The target was a pectinesterase inhibitor domain-containing protein from the grass Brachypodium distachyon. The site was an almost entirely helical surface, where aromatic and aliphatic side chains lay among charged ones.

Target sequence: MAAMISIGIIFFFFLRPTAASARGGSVPPVIVSTCAAVSKASLSTRYDDCIHMLSSSPSTASAADARGLAIAAANLTAVRVASTLAVLDNLMVALQYCVADYEEMQGSAAGAVDDLLHGADARNLDLLSKLRTSSFQPAFCDLAFMESNTDKDPMEAENLENEKLSWLAYSIAEVLRT

The binder was an antibody Fv, which started as: VH: QVQLQESGPGLVAPSQSLSITCTVSGFSLTSHDVNWVRQPPGKGLEWLGMINRGGRAAYNSALKSRLSISKDNSKSQVFLKMNSLHTDDTARYYCARDYDLRWDYWGQGTTLTVSS VL: DIVLTQSPASLSASVGETVTITCRASGNVGRVVAWYQQKQGKSPQLLVYYADELADGVPSRFSGSGSGTQYSLKINSLQPDDFGSYYCQHLLYLTFTFGGGTKLEIK

The two are predicted to dock like this:
Amino acid sequence: MAAMISIGIIFFFFLRPTAASARGGSVPPVIVSTCAAVSKASLSTRYDDCIHMLSSSPSTASAADARGLAIAAANLTAVRVASTLAVLDNLMVALQYCVADYEEMQGSAAGAVDDLLHGADARNLDLLSKLRTSSFQPAFCDLAFMESNTDKDPMEAENLENEKLSWLAYSIAEVLRT
Amino acid sequence: QVQLQESGPGLVAPSQSLSITCTVSGFSLTSHDVNWVRQPPGKGLEWLGMINRGGRAAYNSALKSRLSISKDNSKSQVFLKMNSLHTDDTARYYCARDYDLRWDYWGQGTTLTVSS
Amino acid sequence: DIVLTQSPASLSASVGETVTITCRASGNVGRVVAWYQQKQGKSPQLLVYYADELADGVPSRFSGSGSGTQYSLKINSLQPDDFGSYYCQHLLYLTFTFGGGTKLEIK
């Protein structure tokens, strides 16, 4: 849309939308002086990084003095902590679903092993049902992460391997039928 | 006796939301999976999604953004919800029991008409 | 997703004839294929599951067969009550899909 008048695009992300908007206005003197002092006293904060961080938020960019900057930065930290806790809660919920999914898979796979040890093959519909049920569980675990609005599925590789093994067991049971 | 019965609003306007309830008897929702299917007038069967005995749902990939399936085990009810209805969502909607590699019992279906 | 191609789309046959309906899957469905009969205005009814197992109460003149990607439903000695639509379905993978249907008309 017309939002691409292309000058200050700072309203969004700090992976991407950055410097042009921050550079569009002068840096307030309180930020300049505070960052100068910080960079001399800090082991790890460079002047340019300090300027960038304190200019990237309206609350820090509008502070009247160094104490105001400290308050605004601490508040921004608290907001980010709350957001991080929400991400952790979402991941924990998804993992809880995955544990339940894998408990179901454990039971169905164990039952399939028992059936096979007693001579079952693809003619035994209970065996096939257990193997089919087993093969669904890694996919449900993947879906839990998709539904949690997380950027990554930490179980993706594990789930793929388990799904492949379950389908292999099903396929071998089919070969035994013939 | 195993039975499934669908109930829904019958007629809804475009862009509104649909909610259909499948009431089951003769089996437990904790031991069987339930699937949803629709059939537009004069056309074939289209799978919409399912909810398994553990409460985990899966959906037709083309419709996933608009669908939600949930259940209440204590009431023996499964719920299908669909948002942002279009006139081509007009169809008969069925629920069916998934048991041991087969869908052995189906509801009678309920008709949804999406019209202004 | 697995696509099921059902043929023929329509079929006309006389009482007493034997007919065969086919269902081709775009990938191996491990014999987890079901067949349904749907009479006009009614719900689908299960005829065959796991490719060749008859559902309870289904007459033995119905039979299923197949493996891999090719499946068939055979109806021996057609009866007047057999007219309607027939659908195949795969149930192996979570995106369960149906064939396009075969309308069977009895002369």
């Amino acid at each position: 849309m017309a939002a691409m008048i292309s000058i200050g695009i700072i309203f969004f992300f700090f992976l991407r939308p950055t410097a042009a908007s921050a550079r569009g206005g002068s840096v307030p003197p309180v930020i300049v002086s505070t960052c100068a002092a910080v960079s001399k006293a800090s082991l790890s904060t460079r002047y340019d990084d300090c300027i960038h961080m304190l200019s990237s938020s309206p609350s820090t960019a509008s502070a009247a003095d160094a104490r105001g900057l400290a308050i605004a930065a601490a508040n921004l930290t608290a907001v980010r902590v709350a957001s991080t806790l929400a991400v952790l809660d979402n991941l924990m919920v998804a993992l809880q679903y995955c544990v339940a999914d894998y408990e179901e898979m454990q039971g169905s796979a164990a039952g399939a092993v028992d059936d096979l040890l007693h001579g079952a093959d693809a003619r035994n519909l209970d065996l096939l049902s257990k193997l089919r049920t087993s093969s669904f569980q890694p996919a449900f675990c993947d879906l839990a992460f998709m539904e949690s609005n997380t950027d990554k599925d930490p179980m993706e590789a594990e789930n793929l391997e388990n799904e492949k093994l379950s389908w292999l067991a099903y396929s071998i049971a089919e070969v035994l039928r013939t | 006796q195993v039975q499934l019965q669908e109930s829904g609003p019958g007629l809804v306007a475009p862009s509104q939301s649909l909610s259909i309830t499948c009431t089951v008897s003769g089996f437990s929702l904790t031991s069987h999976d339930v699937n949803w299917v629709r059939q537009p007038p004069g056309k074939g069967l289209e799978w919409l999604g399912m909810i398994n005995r553990g409460g985990r749902a899966a959906y037709n990939s083309a419709l996933k953004s608009r669908l939600s399936i949930s259940k209440d085990n204590s009431k023996s009810q499964v719920f299908l919800k669909m948002n942002s209805l279009h006139t081509d969502d007009t169809a008969r909607y069925y629920c069916a029991r998934d048991y041991d590699l087969r869908w052995d019992y189906w509801g009678q279906g309920t008709t949804l008409t999406v019209s202004s | 997703d697995i696509v099921l191609t059902q043929s023929p789309a329509s079929l006309s046959a006389s009482v007493g004839e034997t007919v065969t309906i086919t269902c081709r899957a775009s990938g191996n469905v491990g014999r987890v294929v079901a067949w349904y009969q749907q009479k006009q205005g009614k719900s689908p009814q299960l005829l065959v599951y796991y490719a060749d197992e008859l559902a309870d109460g289904v007459p033995s003149r119905f039979s299923g067969s197949g493996s891999g990607t090719q499946y068939s439903l055979k109806i021996n000695s057609l009866q007047p009550d057999d007219f309607g639509s027939y659908y195949c379905q795969h149930l192996l993978y979570l995106t369960f899909t149906f064939g396009g249907g075969t309308k069977l008309e009895i002369k």

All structures described here, and all gains, losses and ties, came from computation rather than measurement. Binder residues are labelled HC (heavy chain) or LC (light chain) and numbered sequentially along each chain, not by an antibody scheme. Unlabelled residues belong to the target. Each step was compared with the template, the best design up to that point.

The first step, LC Tyr49 to His, was predicted to be beneficial, and the variant became the template. The framework tyrosine had rested against Leu125, which the smaller histidine only grazed. Elsewhere, HC Arg53 met Glu104, HC Leu101 met Ser129, LC Tyr50 met Arg177, and LC Arg31 no longer sat close to the like charge of Arg177. Hydrogen bonds from HC Asp100 to Ser129 and from the LC Gly30 backbone to Tyr170 were lost. The benefit may have come from this wider resettling, since the histidine itself contributed little contact.

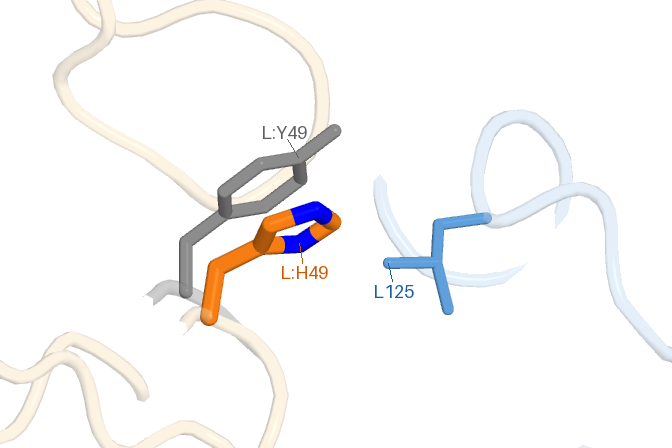
LC Tyr49 to His beside Leu125, with the old side chain in gray, the new one in orange and target residues in blue. Throughout, dashed lines are the polar contacts of just the one model drawn; the text counts only contacts that most of the models share.

HC Asp100 to Asn, in CDR-H3, ranked higher and was carried forward. The aspartate had pressed against Asp126, putting negative charges side by side. Asparagine, similar in shape but uncharged, kept that packing and hydrogen-bonded to the backbone of Asn124, while LC Tyr50 lost its hydrogen bond to Glu174. Relief of repulsion may have helped in this particular template, though one comparison could not establish a general preference.

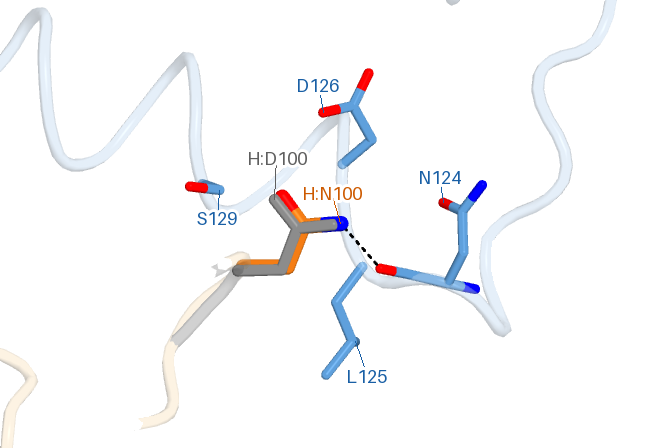
HC Asp100 to Asn, with Asn124, Leu125, Asp126 and Ser129.

HC Arg56 to Trp was strongly disfavored by the calculation and was dropped. This CDR-H2 arginine had lain against Tyr97 and Phe140, formed a salt bridge with Asp101 and hydrogen-bonded to the Phe140 backbone. With tryptophan, the complex could not be modelled reliably. Arginine combines a flexible, partly nonpolar stem with a charged tip that donates hydrogen bonds, and a rigid, uncharged ring system probably could not fill both roles.

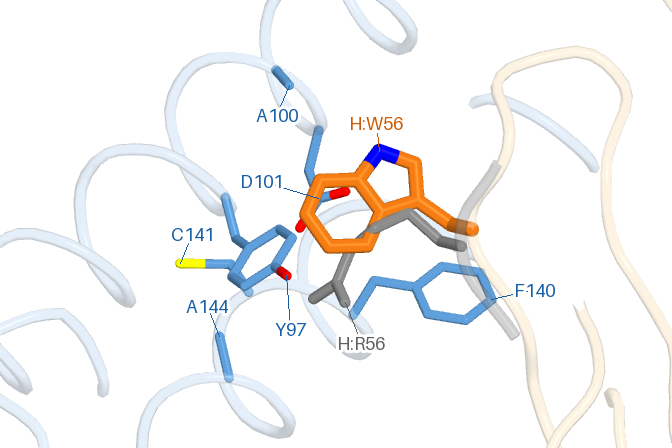
HC Arg56 to Trp, laid onto the template's pose, with Tyr97, Asp101 and Phe140 among the residues drawn.

Replacing HC Arg102 with Lys was predicted to be neutral, so the template stayed. The arginine had only brushed Asn124, and the lysine found no lasting partner. This CDR-H3 position apparently had little to lose from an exchange of one positive side chain for another.

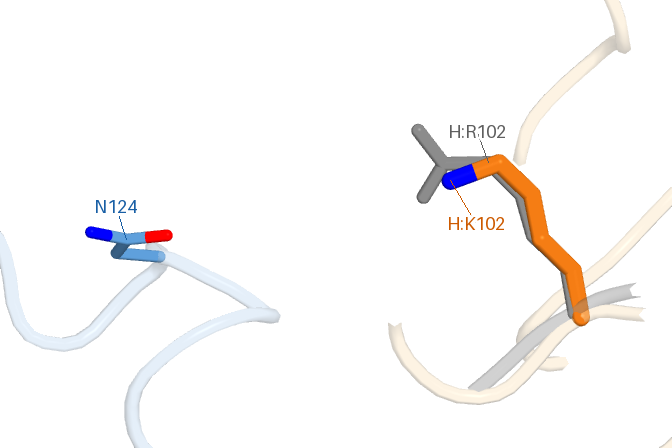
HC Arg102 to Lys near Asn124.

The next step combined HC Gly54 to Ile with HC Asp98 to Glu. The pair was favored by the calculation, and both replacements entered the template. In CDR-H2, the glycine had made no consistent contact, whereas isoleucine packed against Ala100 and Glu104, and neighboring HC Arg53 gained a salt bridge to Glu104. In CDR-H3, the longer glutamate preserved the aspartate's salt bridge to Arg132. Meanwhile, LC Tyr50 and LC Glu53 lost their contacts with Arg177. Covering more of the helix is a plausible reason for the gain, but neither replacement was tested alone, so the credit could not be divided.

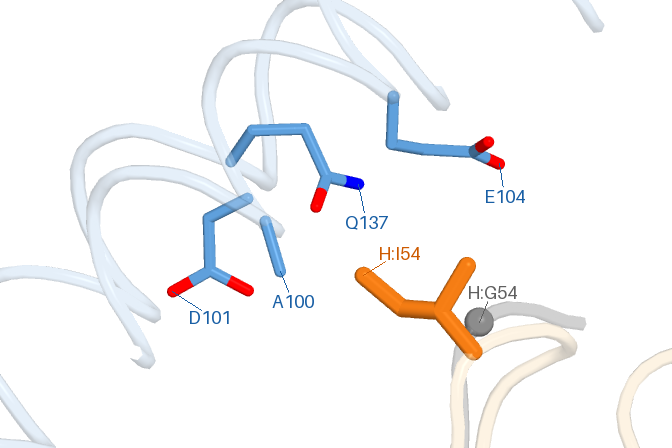
HC Gly54 to Ile, with Ala100, Asp101, Glu104 and Gln137.

HC Leu101 to Phe ranked level with the template and was not kept. The CDR-H3 leucine had nestled against Leu128, Ser129 and Arg132. Phenylalanine retained these contacts and reached Leu125, and HC Asn100 gained a hydrogen bond to Ser129. There seemed to be room for a larger hydrophobic group, but no reward for supplying one.

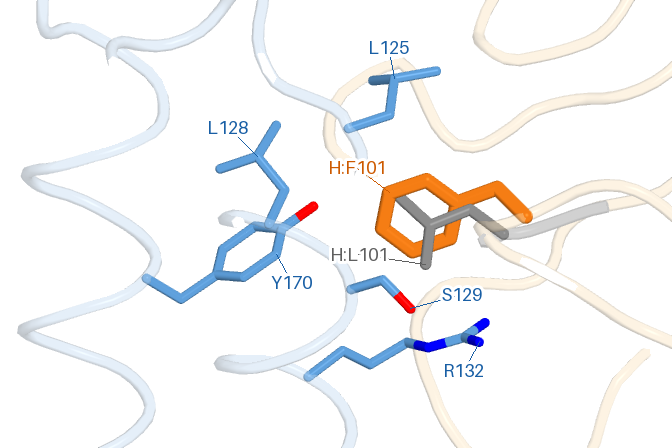
HC Leu101 to Phe, with Leu125, Leu128, Ser129, Arg132 and Tyr170.

For HC Tyr59 to Arg, in CDR-H2, the prediction was neutral, leaving the template unchanged. The tyrosine had scarcely reached Glu147, while arginine formed a salt bridge with it. An ion pair at the edge of an interface competes with water, which may explain why this one brought no advantage.

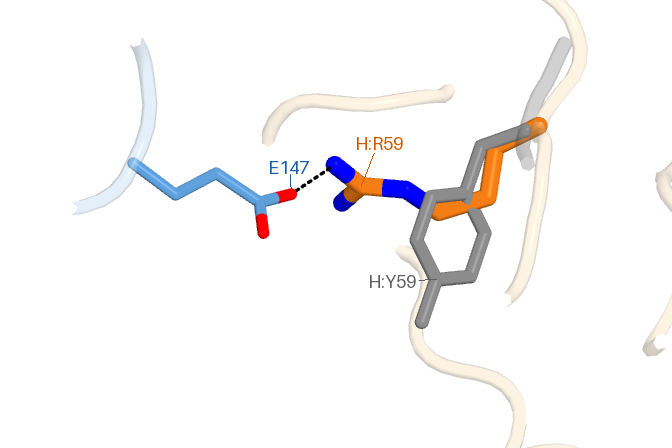
HC Tyr59 to Arg opposite Glu147.

LC Tyr93 to Lys together with LC Leu94 to Lys was predicted to be deleterious, and both were discarded. These CDR-L3 residues had faced an aromatic patch, the tyrosine against Trp167 and the leucine against Phe136 and Phe140. LC Lys93 only skimmed Phe136 and Trp167, while LC Lys94 kept both phenylalanine contacts and added Ala139. LC Tyr50 and LC Glu53 regained their contacts with Arg177. Weaker packing and charges placed on a nonpolar surface probably accounted for the decline, though either lysine could have been mainly responsible.

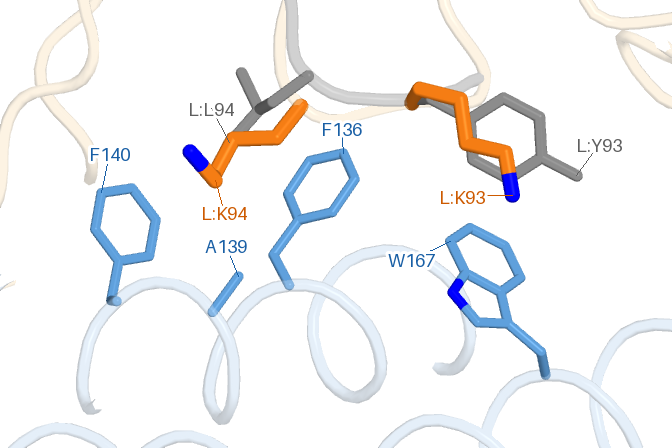
LC Tyr93 to Lys and LC Leu94 to Lys, with Phe136, Ala139, Phe140 and Trp167.

Pairing HC Asn100 to Tyr with LC Leu92 to Pro gave a design that ranked far lower and was set aside. In the template, the asparagine had packed against Asp126 and by now hydrogen-bonded to it, while the CDR-L3 leucine had covered Trp167 and Tyr170. The variant yielded no trustworthy binding pose. Tyrosine may have crowded the area around Asp126, or proline may have distorted the loop and given up its packing against the aromatic rings. The step could not distinguish these possibilities.

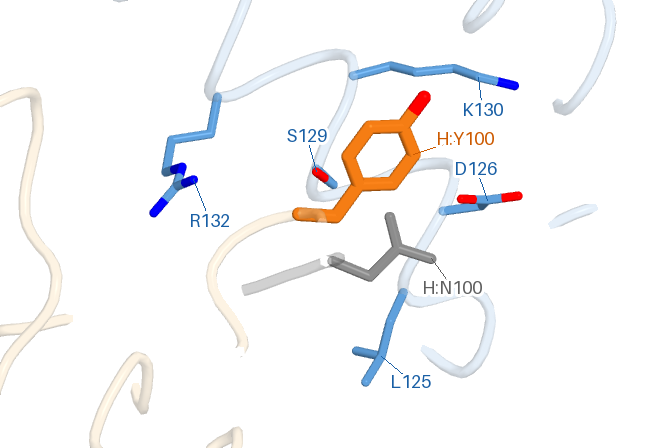
HC Asn100 to Tyr, laid onto the template's pose, with Leu125, Asp126, Ser129, Lys130 and Arg132.

LC Gly30 to Trp, in CDR-L1, was neither favored nor disfavored, and the glycine stayed. It had made only glancing contact with Tyr170 and Glu174. Tryptophan packed against both and against Val175, and LC Tyr50 recovered its hydrogen bond to Glu174. The contacts did not explain why so much added surface made no difference.

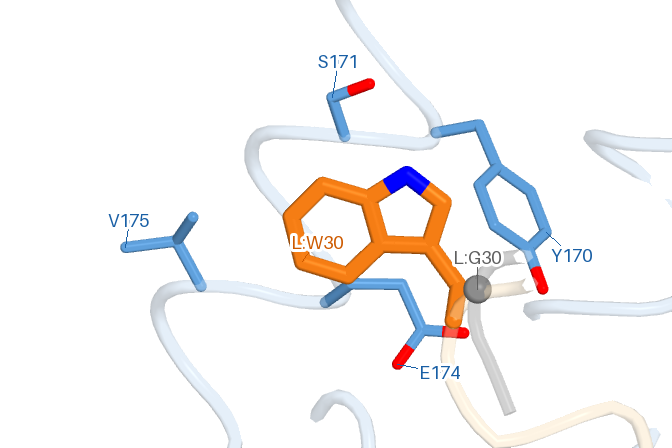
LC Gly30 to Trp, with Tyr170, Ser171, Glu174 and Val175.

At the same position, LC Gly30 to Lys was predicted to be neutral and was not adopted. Where glycine had hardly met the target, lysine lay along Tyr170 and Glu174, hydrogen-bonded to Ser171 and formed a salt bridge with Glu174. With tiny, aromatic and charged residues faring alike, this looked like a permissive position on the rim.

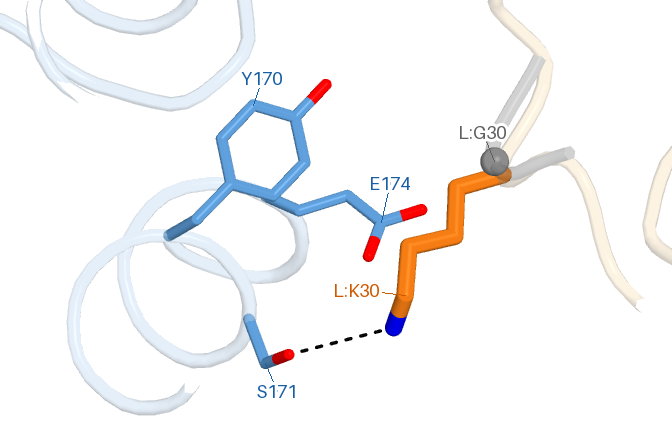
LC Gly30 to Lys, with Tyr170, Ser171 and Glu174.

HC Ala58 to Val left the ranking essentially unchanged, so alanine remained. Both residues packed against Phe140 from CDR-H2. A methyl group was apparently enough for this contact, and the branched side chain found no new partner.

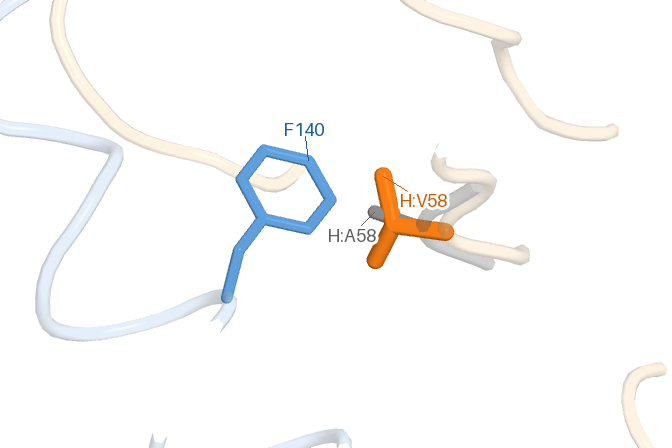
HC Ala58 to Val against Phe140.

The reversal HC Asn100 to Asp ranked about the same as the template, which kept its asparagine. Aspartate still packed against Asp126, but traded the hydrogen bond for a close approach of like charges. At the same time, LC Tyr50 regained its packing against Arg177 and LC Glu53 its salt bridge to that residue, perhaps offsetting the cost. The earlier advantage of asparagine therefore seemed to depend on the rest of the design, and a negative charge here was tolerable.

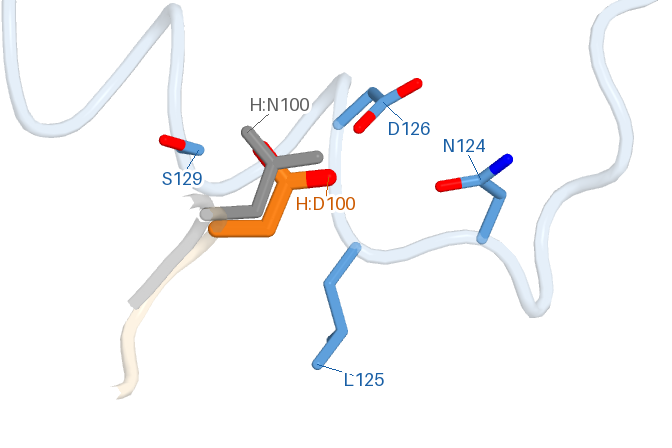
HC Asn100 to Asp, with Asn124, Leu125, Asp126 and Ser129.

HC Leu101 to Ile combined with LC Leu91 to Pro was predicted to be strongly deleterious, and neither was retained. Isoleucine kept the leucine's contacts with Leu128, Ser129 and Arg132, and the CDR-L3 proline kept the backbone hydrogen bond to Arg132. The differences lay elsewhere: LC Tyr50 came away from Leu125 and LC Leu94 from Phe140, while HC Asp33 gained a salt bridge to Arg132, HC Asn100 met Ser129 and HC Arg102 met Leu125. Proline restricts the backbone and isoleucine branches close to it, so either might have shifted the loops. The contacts alone did not explain the size of the drop.

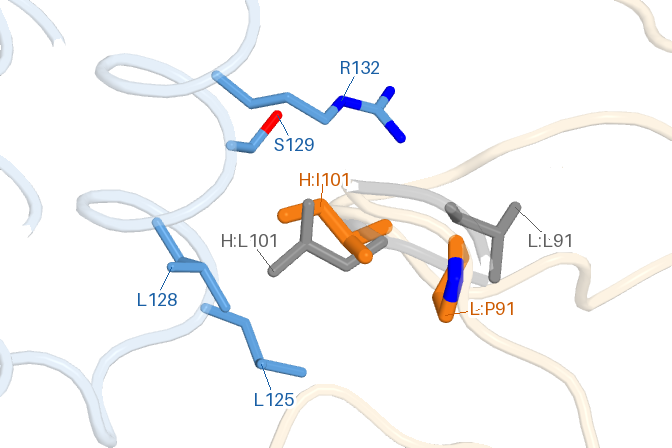
HC Leu101 to Ile and LC Leu91 to Pro, with Leu125, Leu128, Ser129 and Arg132.

HC Asn100 to Thr with LC Arg31 to Ser came out neutral in the calculation, and the template stood. Like asparagine, threonine packed against Asp126 and hydrogen-bonded to it, and it also reached Leu125. In CDR-L1, serine gave up the arginine's faint contact with Glu174. The contacts of LC Tyr50 and LC Glu53 with Arg177 returned. The result suggested that another compact polar residue could serve opposite Asp126, although the two replacements might have offset each other.

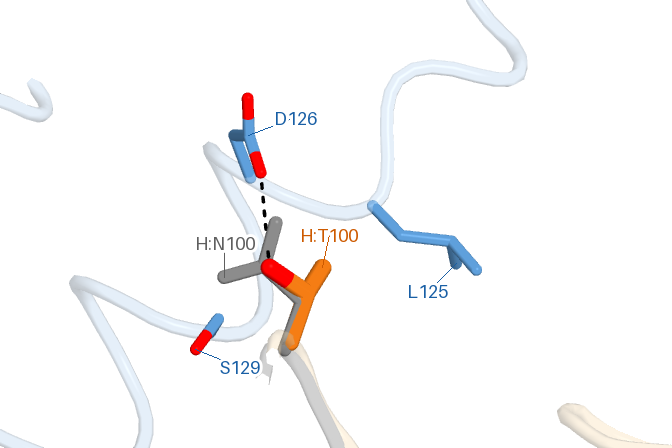
HC Asn100 to Thr, with Leu125, Asp126 and Ser129.

LC Arg31 to His ranked neither higher nor lower and was not taken up. The arginine had only grazed Glu174, whereas histidine hydrogen-bonded to Glu174 and Arg177 and packed against the latter. LC Tyr50 also bonded to Glu174. As at LC position 30, extra polar contacts along this edge seemed to count for little.

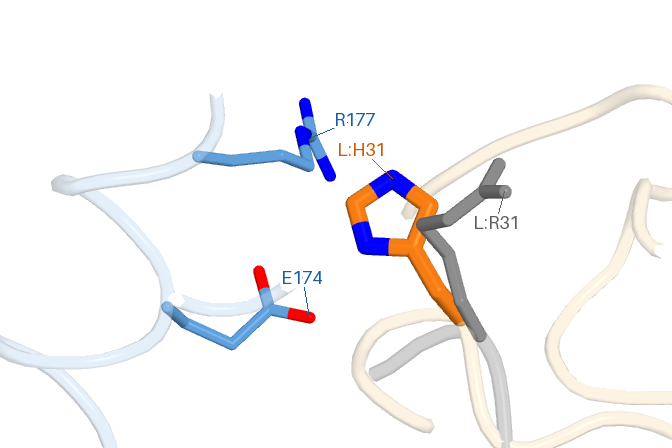
LC Arg31 to His, with Glu174 and Arg177.

HC Arg53 to Asn together with HC Leu101 to Ala was heavily disfavored, and the template was retained. The shorter, uncharged asparagine lost the salt bridge to Glu104 and hardly reached that residue. Alanine gave up the packing against Leu128 and Ser129 and merely brushed Arg132. HC Asn100 shifted its packing from Asp126 to Ser129, and LC Arg31 gained a salt bridge to Glu174. The lost ion pair, the lost hydrophobic bulk or both could have caused the decline.

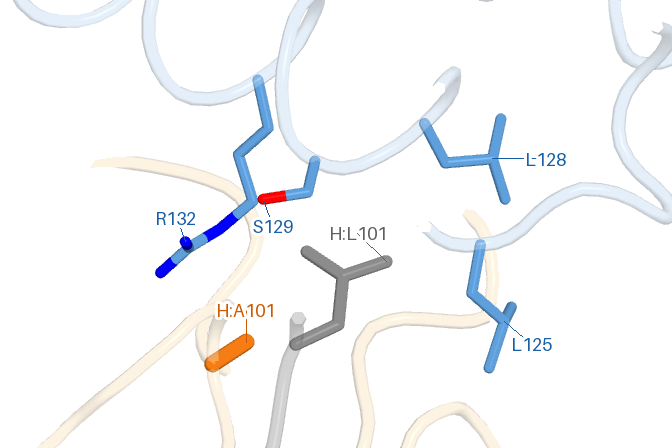
HC Leu101 to Ala, with Leu125, Leu128, Ser129 and Arg132.

The best design overall carried LC Tyr49 to His, HC Gly54 to Ile, HC Asp98 to Glu and HC Asp100 to Asn. It ranked far higher than the starting antibody, and its interface was predicted with confidence.

Final sequence: VH: QVQLQESGPGLVAPSQSLSITCTVSGFSLTSHDVNWVRQPPGKGLEWLGMINRIGRAAYNSALKSRLSISKDNSKSQVFLKMNSLHTDDTARYYCAREYNLRWDYWGQGTTLTVSS VL: DIVLTQSPASLSASVGETVTITCRASGNVGRVVAWYQQKQGKSPQLLVHYADELADGVPSRFSGSGSGTQYSLKINSLQPDDFGSYYCQHLLYLTFTFGGGTKLEIK

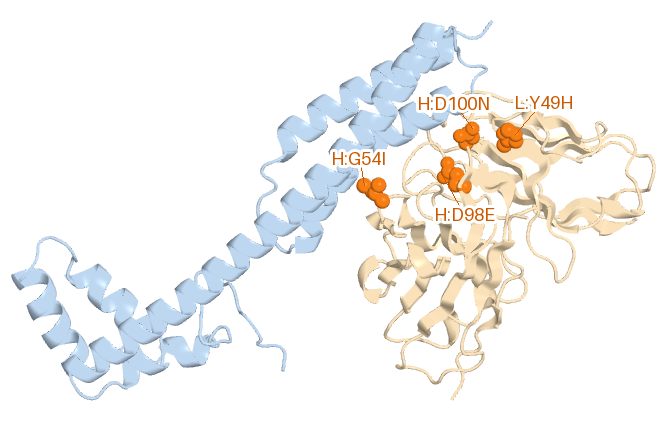
The final complex, with the target in pale blue, the binder in pale orange and the side chains that differ from the start as orange spheres.

For this target, the predictions favored nonpolar packing supported by well-placed charges. The clearest single preference was for arginine over tryptophan at HC position 56, where it spanned Tyr97, Asp101 and Phe140. The favored arrangement also had HC Arg53 and HC Ile54 facing Glu104, an acidic residue at HC position 98 facing Arg132, and leucine or phenylalanine at HC position 101 against Leu128. Compact polar residues suited HC position 100. On the light chain, histidine was preferred to tyrosine at position 49, LC Tyr50 covered Leu125 and Leu128, and the backbone at LC position 91 bonded to Arg132. LC Leu92, LC Tyr93, LC Leu94 and LC Phe96 supplied hydrophobic cover for the aromatic patch of Phe136, Phe140, Trp167 and Tyr170.

The predictions argued against designs with lysines on that patch, prolines in CDR-L3, or shortened side chains at HC positions 53 and 101, although each warning rested on paired replacements. Extra contacts at the rim, from LC positions 30 and 31 or HC position 59, were tolerated but brought no predicted gain.